# Single swaps in a minibinder against the ribonuclease VapC

The starting design, an 83-residue minibinder, lay with its three-stranded sheet against helices and loops of the bacterial ribonuclease VapC.

Target sequence: MFLLDTDTSSYVMKRLDKALVARVTDFAPGELKVSAVTAFELEFGARRSQRYEHLIRVIDAFLDNVEVLPFTLQAAREAGVIRADLAAVGNMIAAYDLLIAGHARALGATLVTNNIGEFSRVDHLSVDNWATTP

Starting binder sequence: MEIDEELLEFLREYVPGKEVTVKDLIRKMLEVVGDIDPDSVEFIRLSAKNQRLAIAYKDEDGEELTVFFKRDDEYREKIKELL

Predicted structure:
């Protein structure tokens, strides 16, 4: 099972990364997962743009091609554990990244991210990077 | 762009019973999303296995975007009506 983080989801829809787009299309519709936290972040990104009406249609098409998973109690508990562990060693990551990492760990999913350095700090989380451009 | 047999097969199944060119269908797909200029298309990715099509383009402001379609998406009926 693969959970795409917010930056990877954005790169799929942007950056004209042909290899990344090809990899995503090689999965069946709904086989790739995103967190409702990613949907929240994509909505915010569209709302900041002067082109909301256009961007939201692109986002909705992407979200229709993946499975958007609700942020469950189990995901919240895993995110809380990750936050406590990283705080104890003084090596915190961004708040919404914590939620997404907790979601991936609760699912037993591999998190697909271009921020390997950030998410590699999280124990018991498989991470992969599919983007070909930094 | 070279149009292969797989793309033609996807398009026939996407809008069965319509006599359309690949160019006309791509134009209608781009129209449904947001009146995107067909000449702005940078690449198209098809997965015939997964019945999925992605169209990468630059918008009016030069912003790079990729929109996804699948055979059973909600746009299919709207696109059929426009053809």
């Amino acid at each position: 099972m693969f959970l795409l983080d917010t930056d990877t989801s954005s790169y799929v829809m942007k950056r004209l990364d042909k290899a990344l787009v090809a990899r995503v299309t090689d999965f069946a519709p709904g086989e790739l997962k995103v967190s409702a936290v990613t949907a929240f972040e994509l909505e915010f990104g569209a709302r900041r743009s002067q082109r909301y009406e256009h961007l939201i249609r692109v986002i909705d098409a992407f979200l229709d091609n993946v499975e958007v998973l609700p942020f469950t109690l189990q995901a919240a508990r895993e995110a809380g554990v990750i936050r406590a562990d990283l705080a104890a060693v003084g090596n915190m990551i961004a708040a919404y990244d914590l939620l997404i990492a907790g979601h991936a760990r609760a699912l037993g999913a591999t998190l697909v991210t271009n921020n390997i350095g950030e998410f590699s700090r999280v124990d018991h989380l498989s991470v992969d990077n599919w983007a070909t451009t930094p | 762009m070279e149009i292969d047999e797989e793309l033609l097969e996807f398009l026939r199944e996407y809008v069965p019973g319509k006599e359309v060119t690949v160019k006309d269908l791509i134009r209608k797909m781009l129209e449904v999303v947001g009146d995107i200029d067909p000449d702005s298309v940078e690449f198209i990715r098809l997965s015939a296995k997964n019945q999925r099509l992605a169209i990468a383009y630059k918008d009016e402001d030069g912003e790079e975007l990729t929109v996804f379609f699948k055979r059973d998406d909600e746009y299919r009926e709207k696109i059929k009506e426009l053809l």

Binder strands 1 and 2 met the target around L16 to P29, and strand 2 also reached target H54 and N65. Strand 3 ran from target M13 to N65. All structures and binding effects described here, however plausible, were computed and not measured. Each trial made one swap in the binder and was compared with the parent sequence, the best design up to that point.

Trial 1. N50R replaced a loop asparagine that hydrogen-bonded to the backbone of target T25 and D26 and lay against F27 and A28. By the model, the variant was far less likely to bind. No reliable pose emerged, perhaps because arginine is too long to make these close backbone bonds.

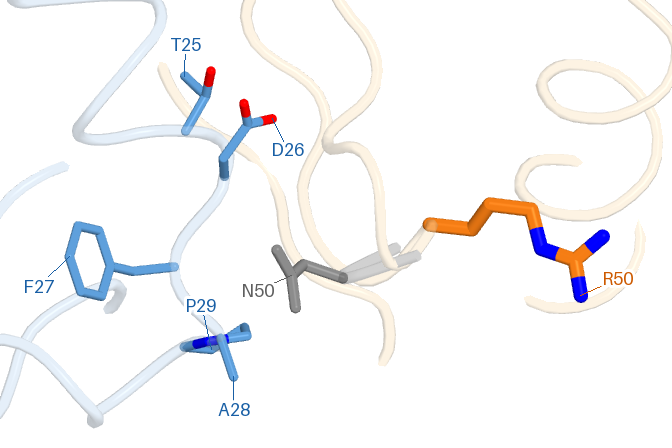
N50R beside target T25 to P29, with the old side chain gray, the new one orange and target residues blue. The close-ups each come from a single predicted structure, whose polar contacts are dashed; a bond that most other predictions lack is treated as absent in the text.

Trial 2. M29I changed a helix 2 residue with no consistent target contact. The model rated binding less likely. Isoleucine also stayed clear of the target, but binder V33 and I36 lost their contacts with target R57 and H54, while binder E2 gained a salt bridge to target K18. The branched side chain may have shifted the helix and the following loop.

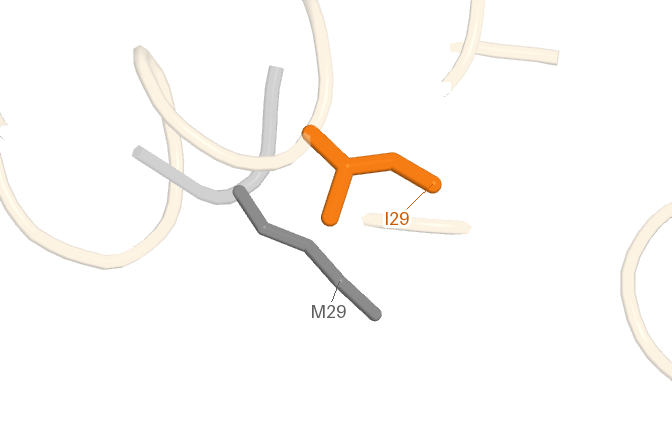
M29I, with the old binder laid onto the new pose and no target residue near enough to draw.

Trial 3. S47V altered a strand 1 serine that touched target T25 and hydrogen-bonded to its backbone. Binding became much less likely in the model, which could not place the binder with confidence. Valine is bulkier and has no hydroxyl, so it probably left the target backbone without a partner.

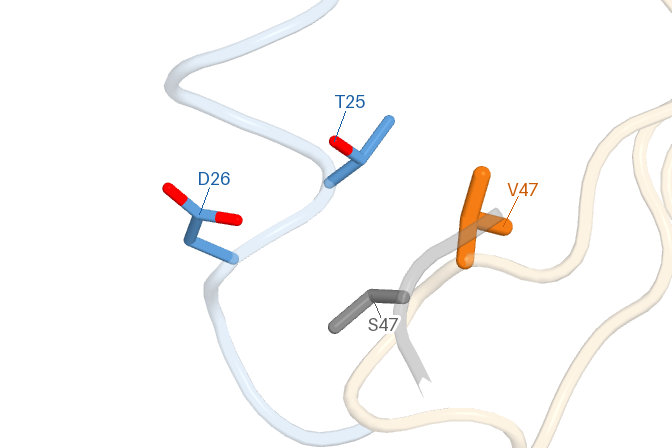
S47V beside target T25 and D26.

Trial 4. L65V shortened a strand 3 leucine that rested on target K14 and L55. The result was far less likely to bind, by the model, and had no dependable pose. Valine is also hydrophobic, so the difference probably lay in reach or shape.

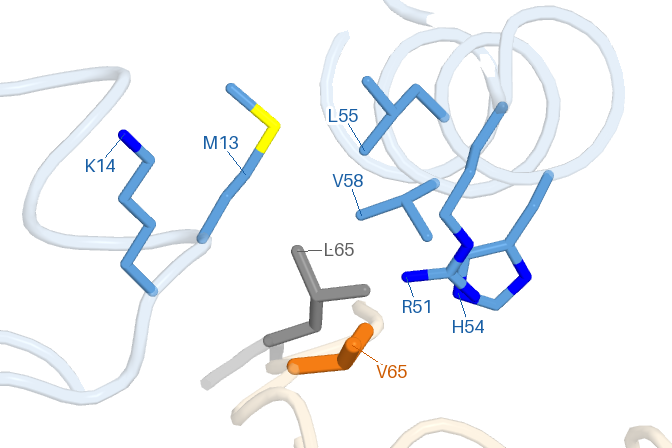
L65V with target M13, K14, R51, H54, L55 and V58.

Trial 5. D59E lengthened a strand 2 aspartate that formed a salt bridge with target R51. The model found the variant about as likely to bind as the parent sequence, which was retained. Glutamate kept the bridge, suggesting that the flexible arginine could accommodate either acid.

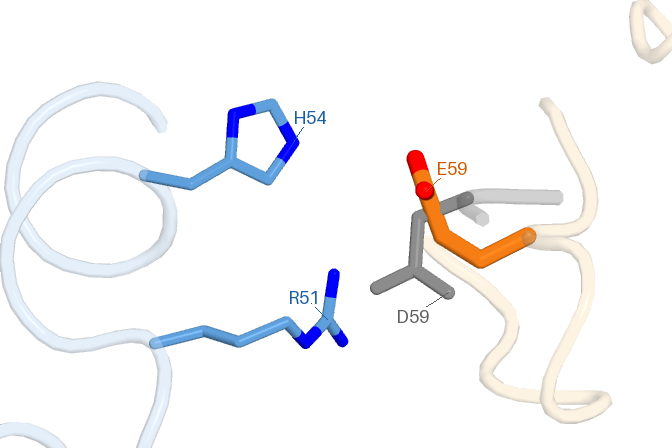
D59E near target R51 and H54.

Trial 6. F68D replaced a strand 3 phenylalanine nestled among target V12, V24, T25, F62 and N65. The modelled likelihood of binding fell sharply, and no credible complex formed. Aspartate would remove the ring and put a charge into a largely hydrophobic pocket, both probably costly.

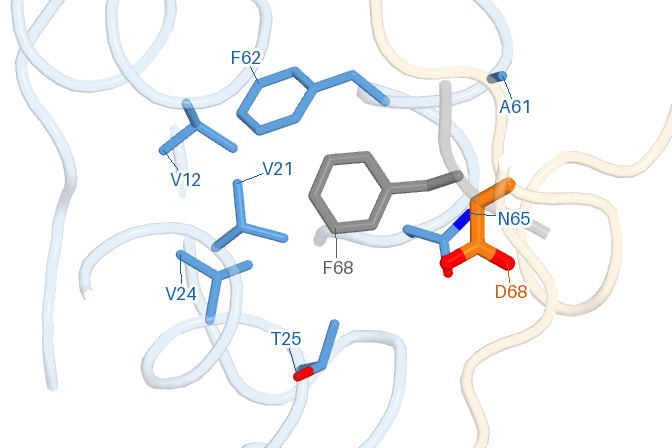
F68D, laid onto the earlier design's pose, among target V12, V24, T25, F62 and N65.

Trial 7. V67M lengthened a strand 3 valine that only grazed target A61. By the model, this variant was more likely to bind, and it became the parent sequence. Methionine lay across target R57, V58 and A61. Its flexible, nonpolar chain apparently covered helix surface that valine could not reach, outweighing contacts lost around target F27 and A28.

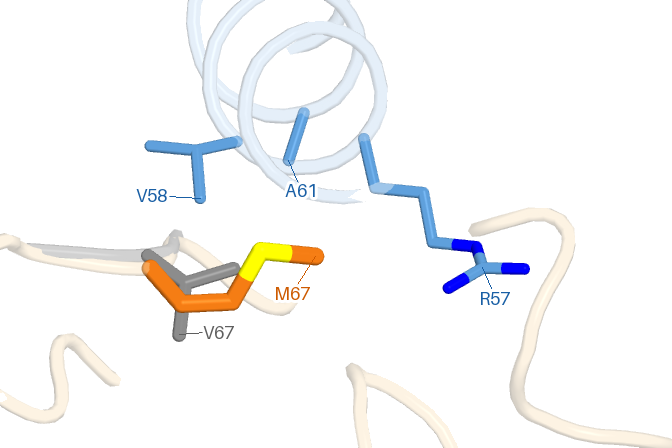
V67M with target R57, V58 and A61.

Trial 8. N50R was tried on the parent sequence carrying M67, where the asparagine still bonded to the backbone of target T25 and D26 and touched A28. The model judged it less likely to bind. Arginine found no lasting contact, and the salt bridge from binder D59 to target R51 also disappeared. As in trial 1, the site seemed to suit a short amide better.

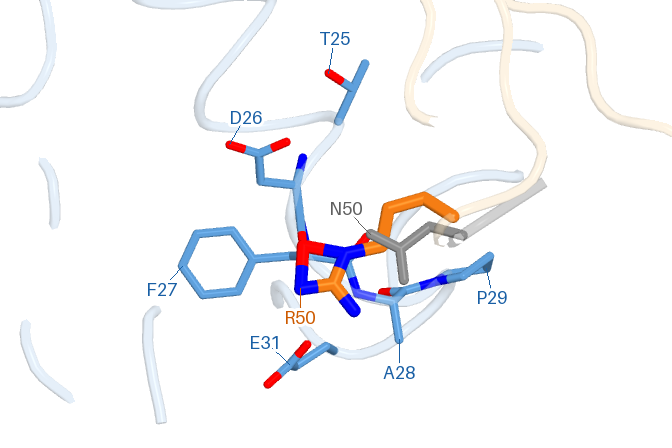
N50R beside target T25 to P29 and E31.

Trial 9. A54T enlarged a strand 2 alanine that brushed target V21 and T25. Binding was less likely, according to the model. Threonine settled against target V21 and some contacts formed elsewhere, but binder R45 and F68 no longer packed against target T25. The added bulk may have crowded these neighbours.

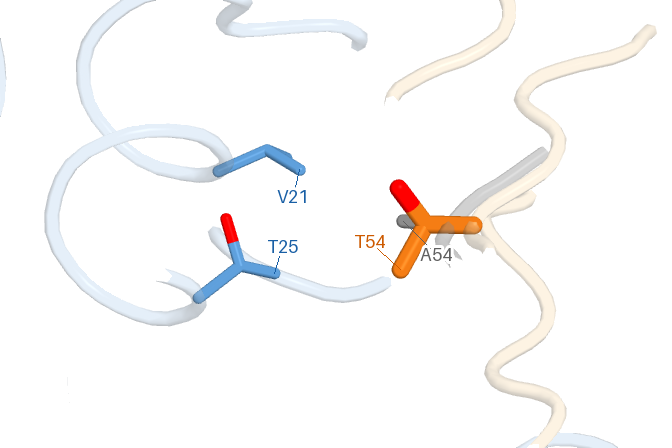
A54T near target V21 and T25.

Trial 10. T66V changed a strand 3 threonine that touched target M13 and V21 and shared a backbone-to-backbone hydrogen bond with M13. The model made this variant far less likely to bind. Valine preserved all these contacts, so they did not explain the drop. The two residues are similar in shape, which points tentatively to the lost hydroxyl.

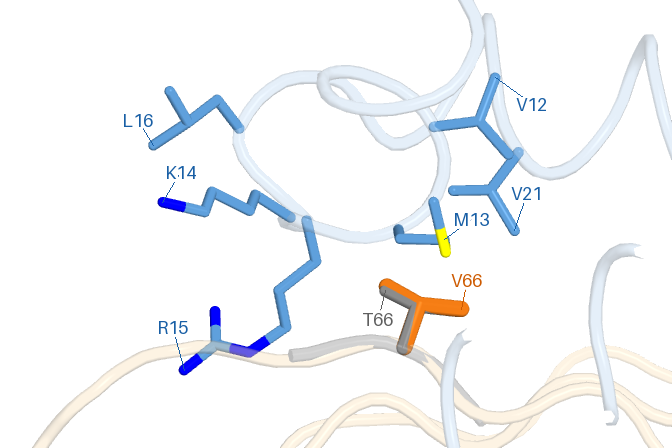
T66V with target V12 to L16 and V21.

Trial 11. I36F replaced a loop isoleucine that leaned on target H54. The variant was more likely to bind, by the model, and became the parent sequence, with M67 retained. Phenylalanine itself made no persistent target contact. However, the backbone of binder D35 now bonded to target H54, and binder F43 reached target D17, while binder R52 lost bonds to the target backbone. The benefit was probably indirect, perhaps through a repositioned loop.

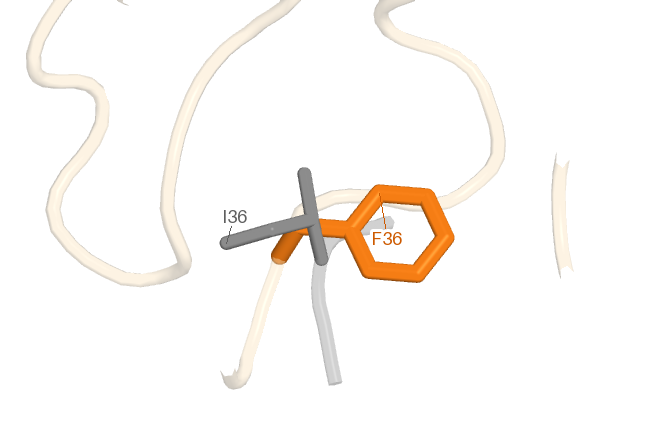
I36F, with the old binder laid onto the new pose and no target residue close enough to show.

Trial 12. E64S shortened a strand 3 glutamate that lay against target L16. In the model, binding became far less likely. Serine only skimmed target M13 and K14, and the backbone bonds from binder V33 and D35 to target R57 and H54 were lost. The glutamate's carbon chain may have provided a cover for L16 that serine could not.

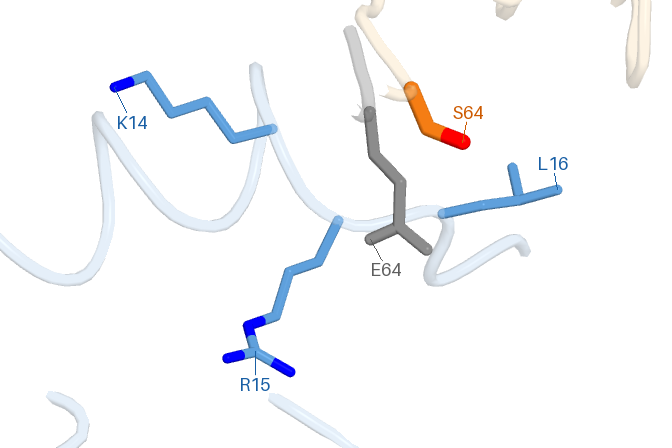
E64S near target K14, R15 and L16.

Trial 13. F68S replaced the phenylalanine, which now contacted target V12, T25, A61, F62 and N65. This design was much less likely to bind by the model, which gave no trustworthy pose. Serine is uncharged, so together with trial 6 the result implicated the loss of the large hydrophobic ring.

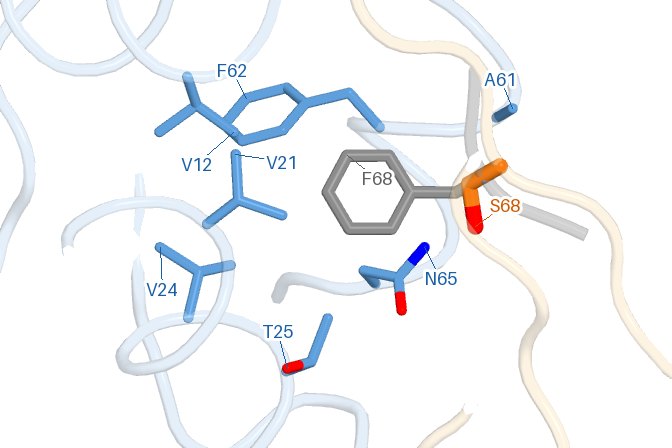
F68S, laid onto the earlier design's pose, among target V12, T25, A61, F62 and N65.

Trial 14. D35N neutralised a loop aspartate whose backbone hydrogen-bonded to target H54. The model rated binding far less likely. Asparagine made only slight contact with H54, and binder Y75 came away from target R57. Because the lost bond involved the backbone, the charge may have acted by holding the loop in position.

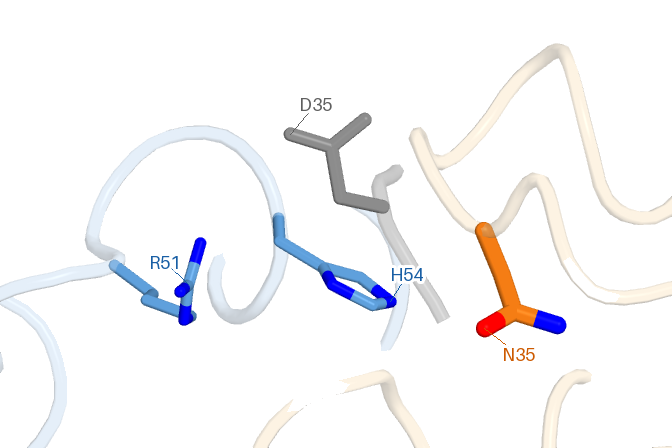
D35N near target R51 and H54.

Trial 15. E42M changed a strand 1 glutamate that touched target L16. By the model, the likelihood of binding dropped steeply. Methionine still touched L16, but binder V33, D35 and F43 lost contacts with target R57, H54 and D17. The local packing did not explain this, though the negative charge may have suited the nearby target R15 and K18.

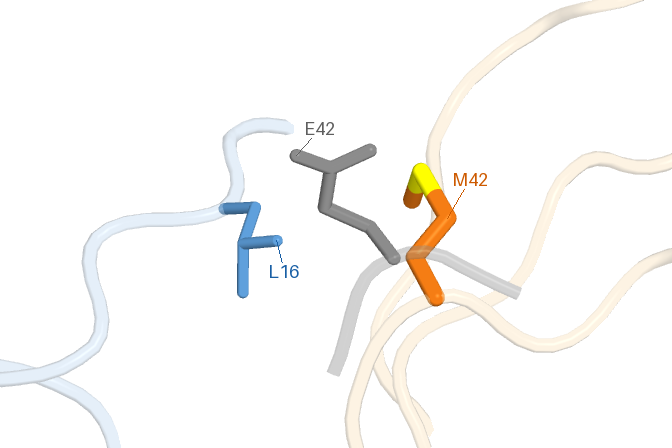
E42M beside target L16.

Trial 16. R52K replaced a strand 2 arginine that rested on target P29 and hydrogen-bonded to N65. The variant was less likely to bind in the model. Lysine kept both contacts and added others at target T25 and F27. However, binder F43 lost target L16 and D17, and binder R45 lost its bond to target T25, so the local gains may have come at the expense of strand 1.

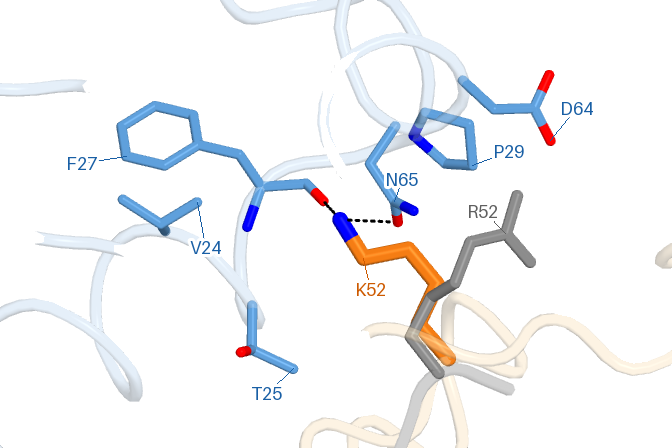
R52K with target V24, T25, F27, P29, D64 and N65.

Trial 17. T66V was tried on the parent sequence carrying F36 and M67, with the threonine contacting target M13 and V21 as before. The model again found binding far less likely. Valine kept those contacts and added target R15, but binder E42 and F43 slipped off target L16, and binder D35 lost its bond to target H54. The repeated result supported a role for the hydroxyl without revealing what it was.

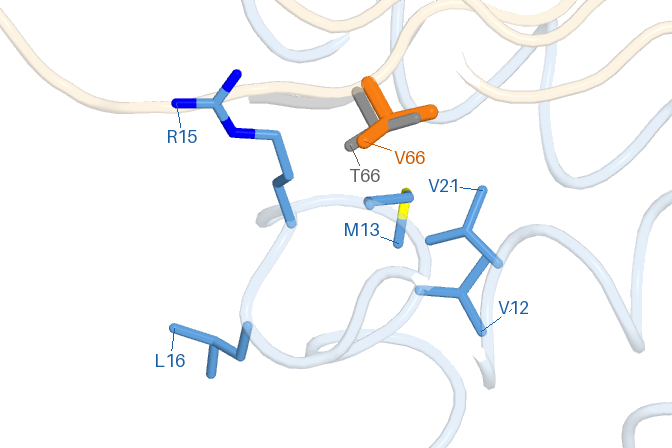
T66V with target V12, M13, R15, L16 and V21.

The best design overall was I36F+V67M. By the model it was far more likely to bind than the starting design, and its interface was predicted with confidence.

Final binder sequence: MEIDEELLEFLREYVPGKEVTVKDLIRKMLEVVGDFDPDSVEFIRLSAKNQRLAIAYKDEDGEELTMFFKRDDEYREKIKELL

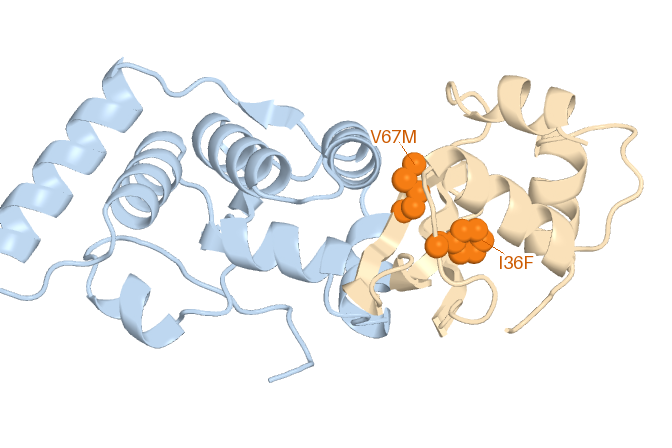
The final complex, with the target pale blue, the binder pale orange and side chains that differ from the start as orange spheres.

For this target, the predictions favored a hydrophobic core on binder strand 3: a large ring at position 68 for the pocket around target V12 and F62, methionine at 67 over target V58 and A61, and leucine over valine at 65. They also favored short polar side chains, binder S47 and N50, facing the target backbone at T25 and D26. Glutamates at binder 42 and 64 suited target L16, arginine was preferred at binder 52, and either acid served at binder 59 near target R51. Binder M29 and F36 appeared to help without touching the target.

The predictions argued against small polar residues at binder 68, added bulk at 47, 50 or 54, and the seemingly conservative T66V and D35N. Keeping or adding contacts at the swapped position did not by itself make predicted binding more likely.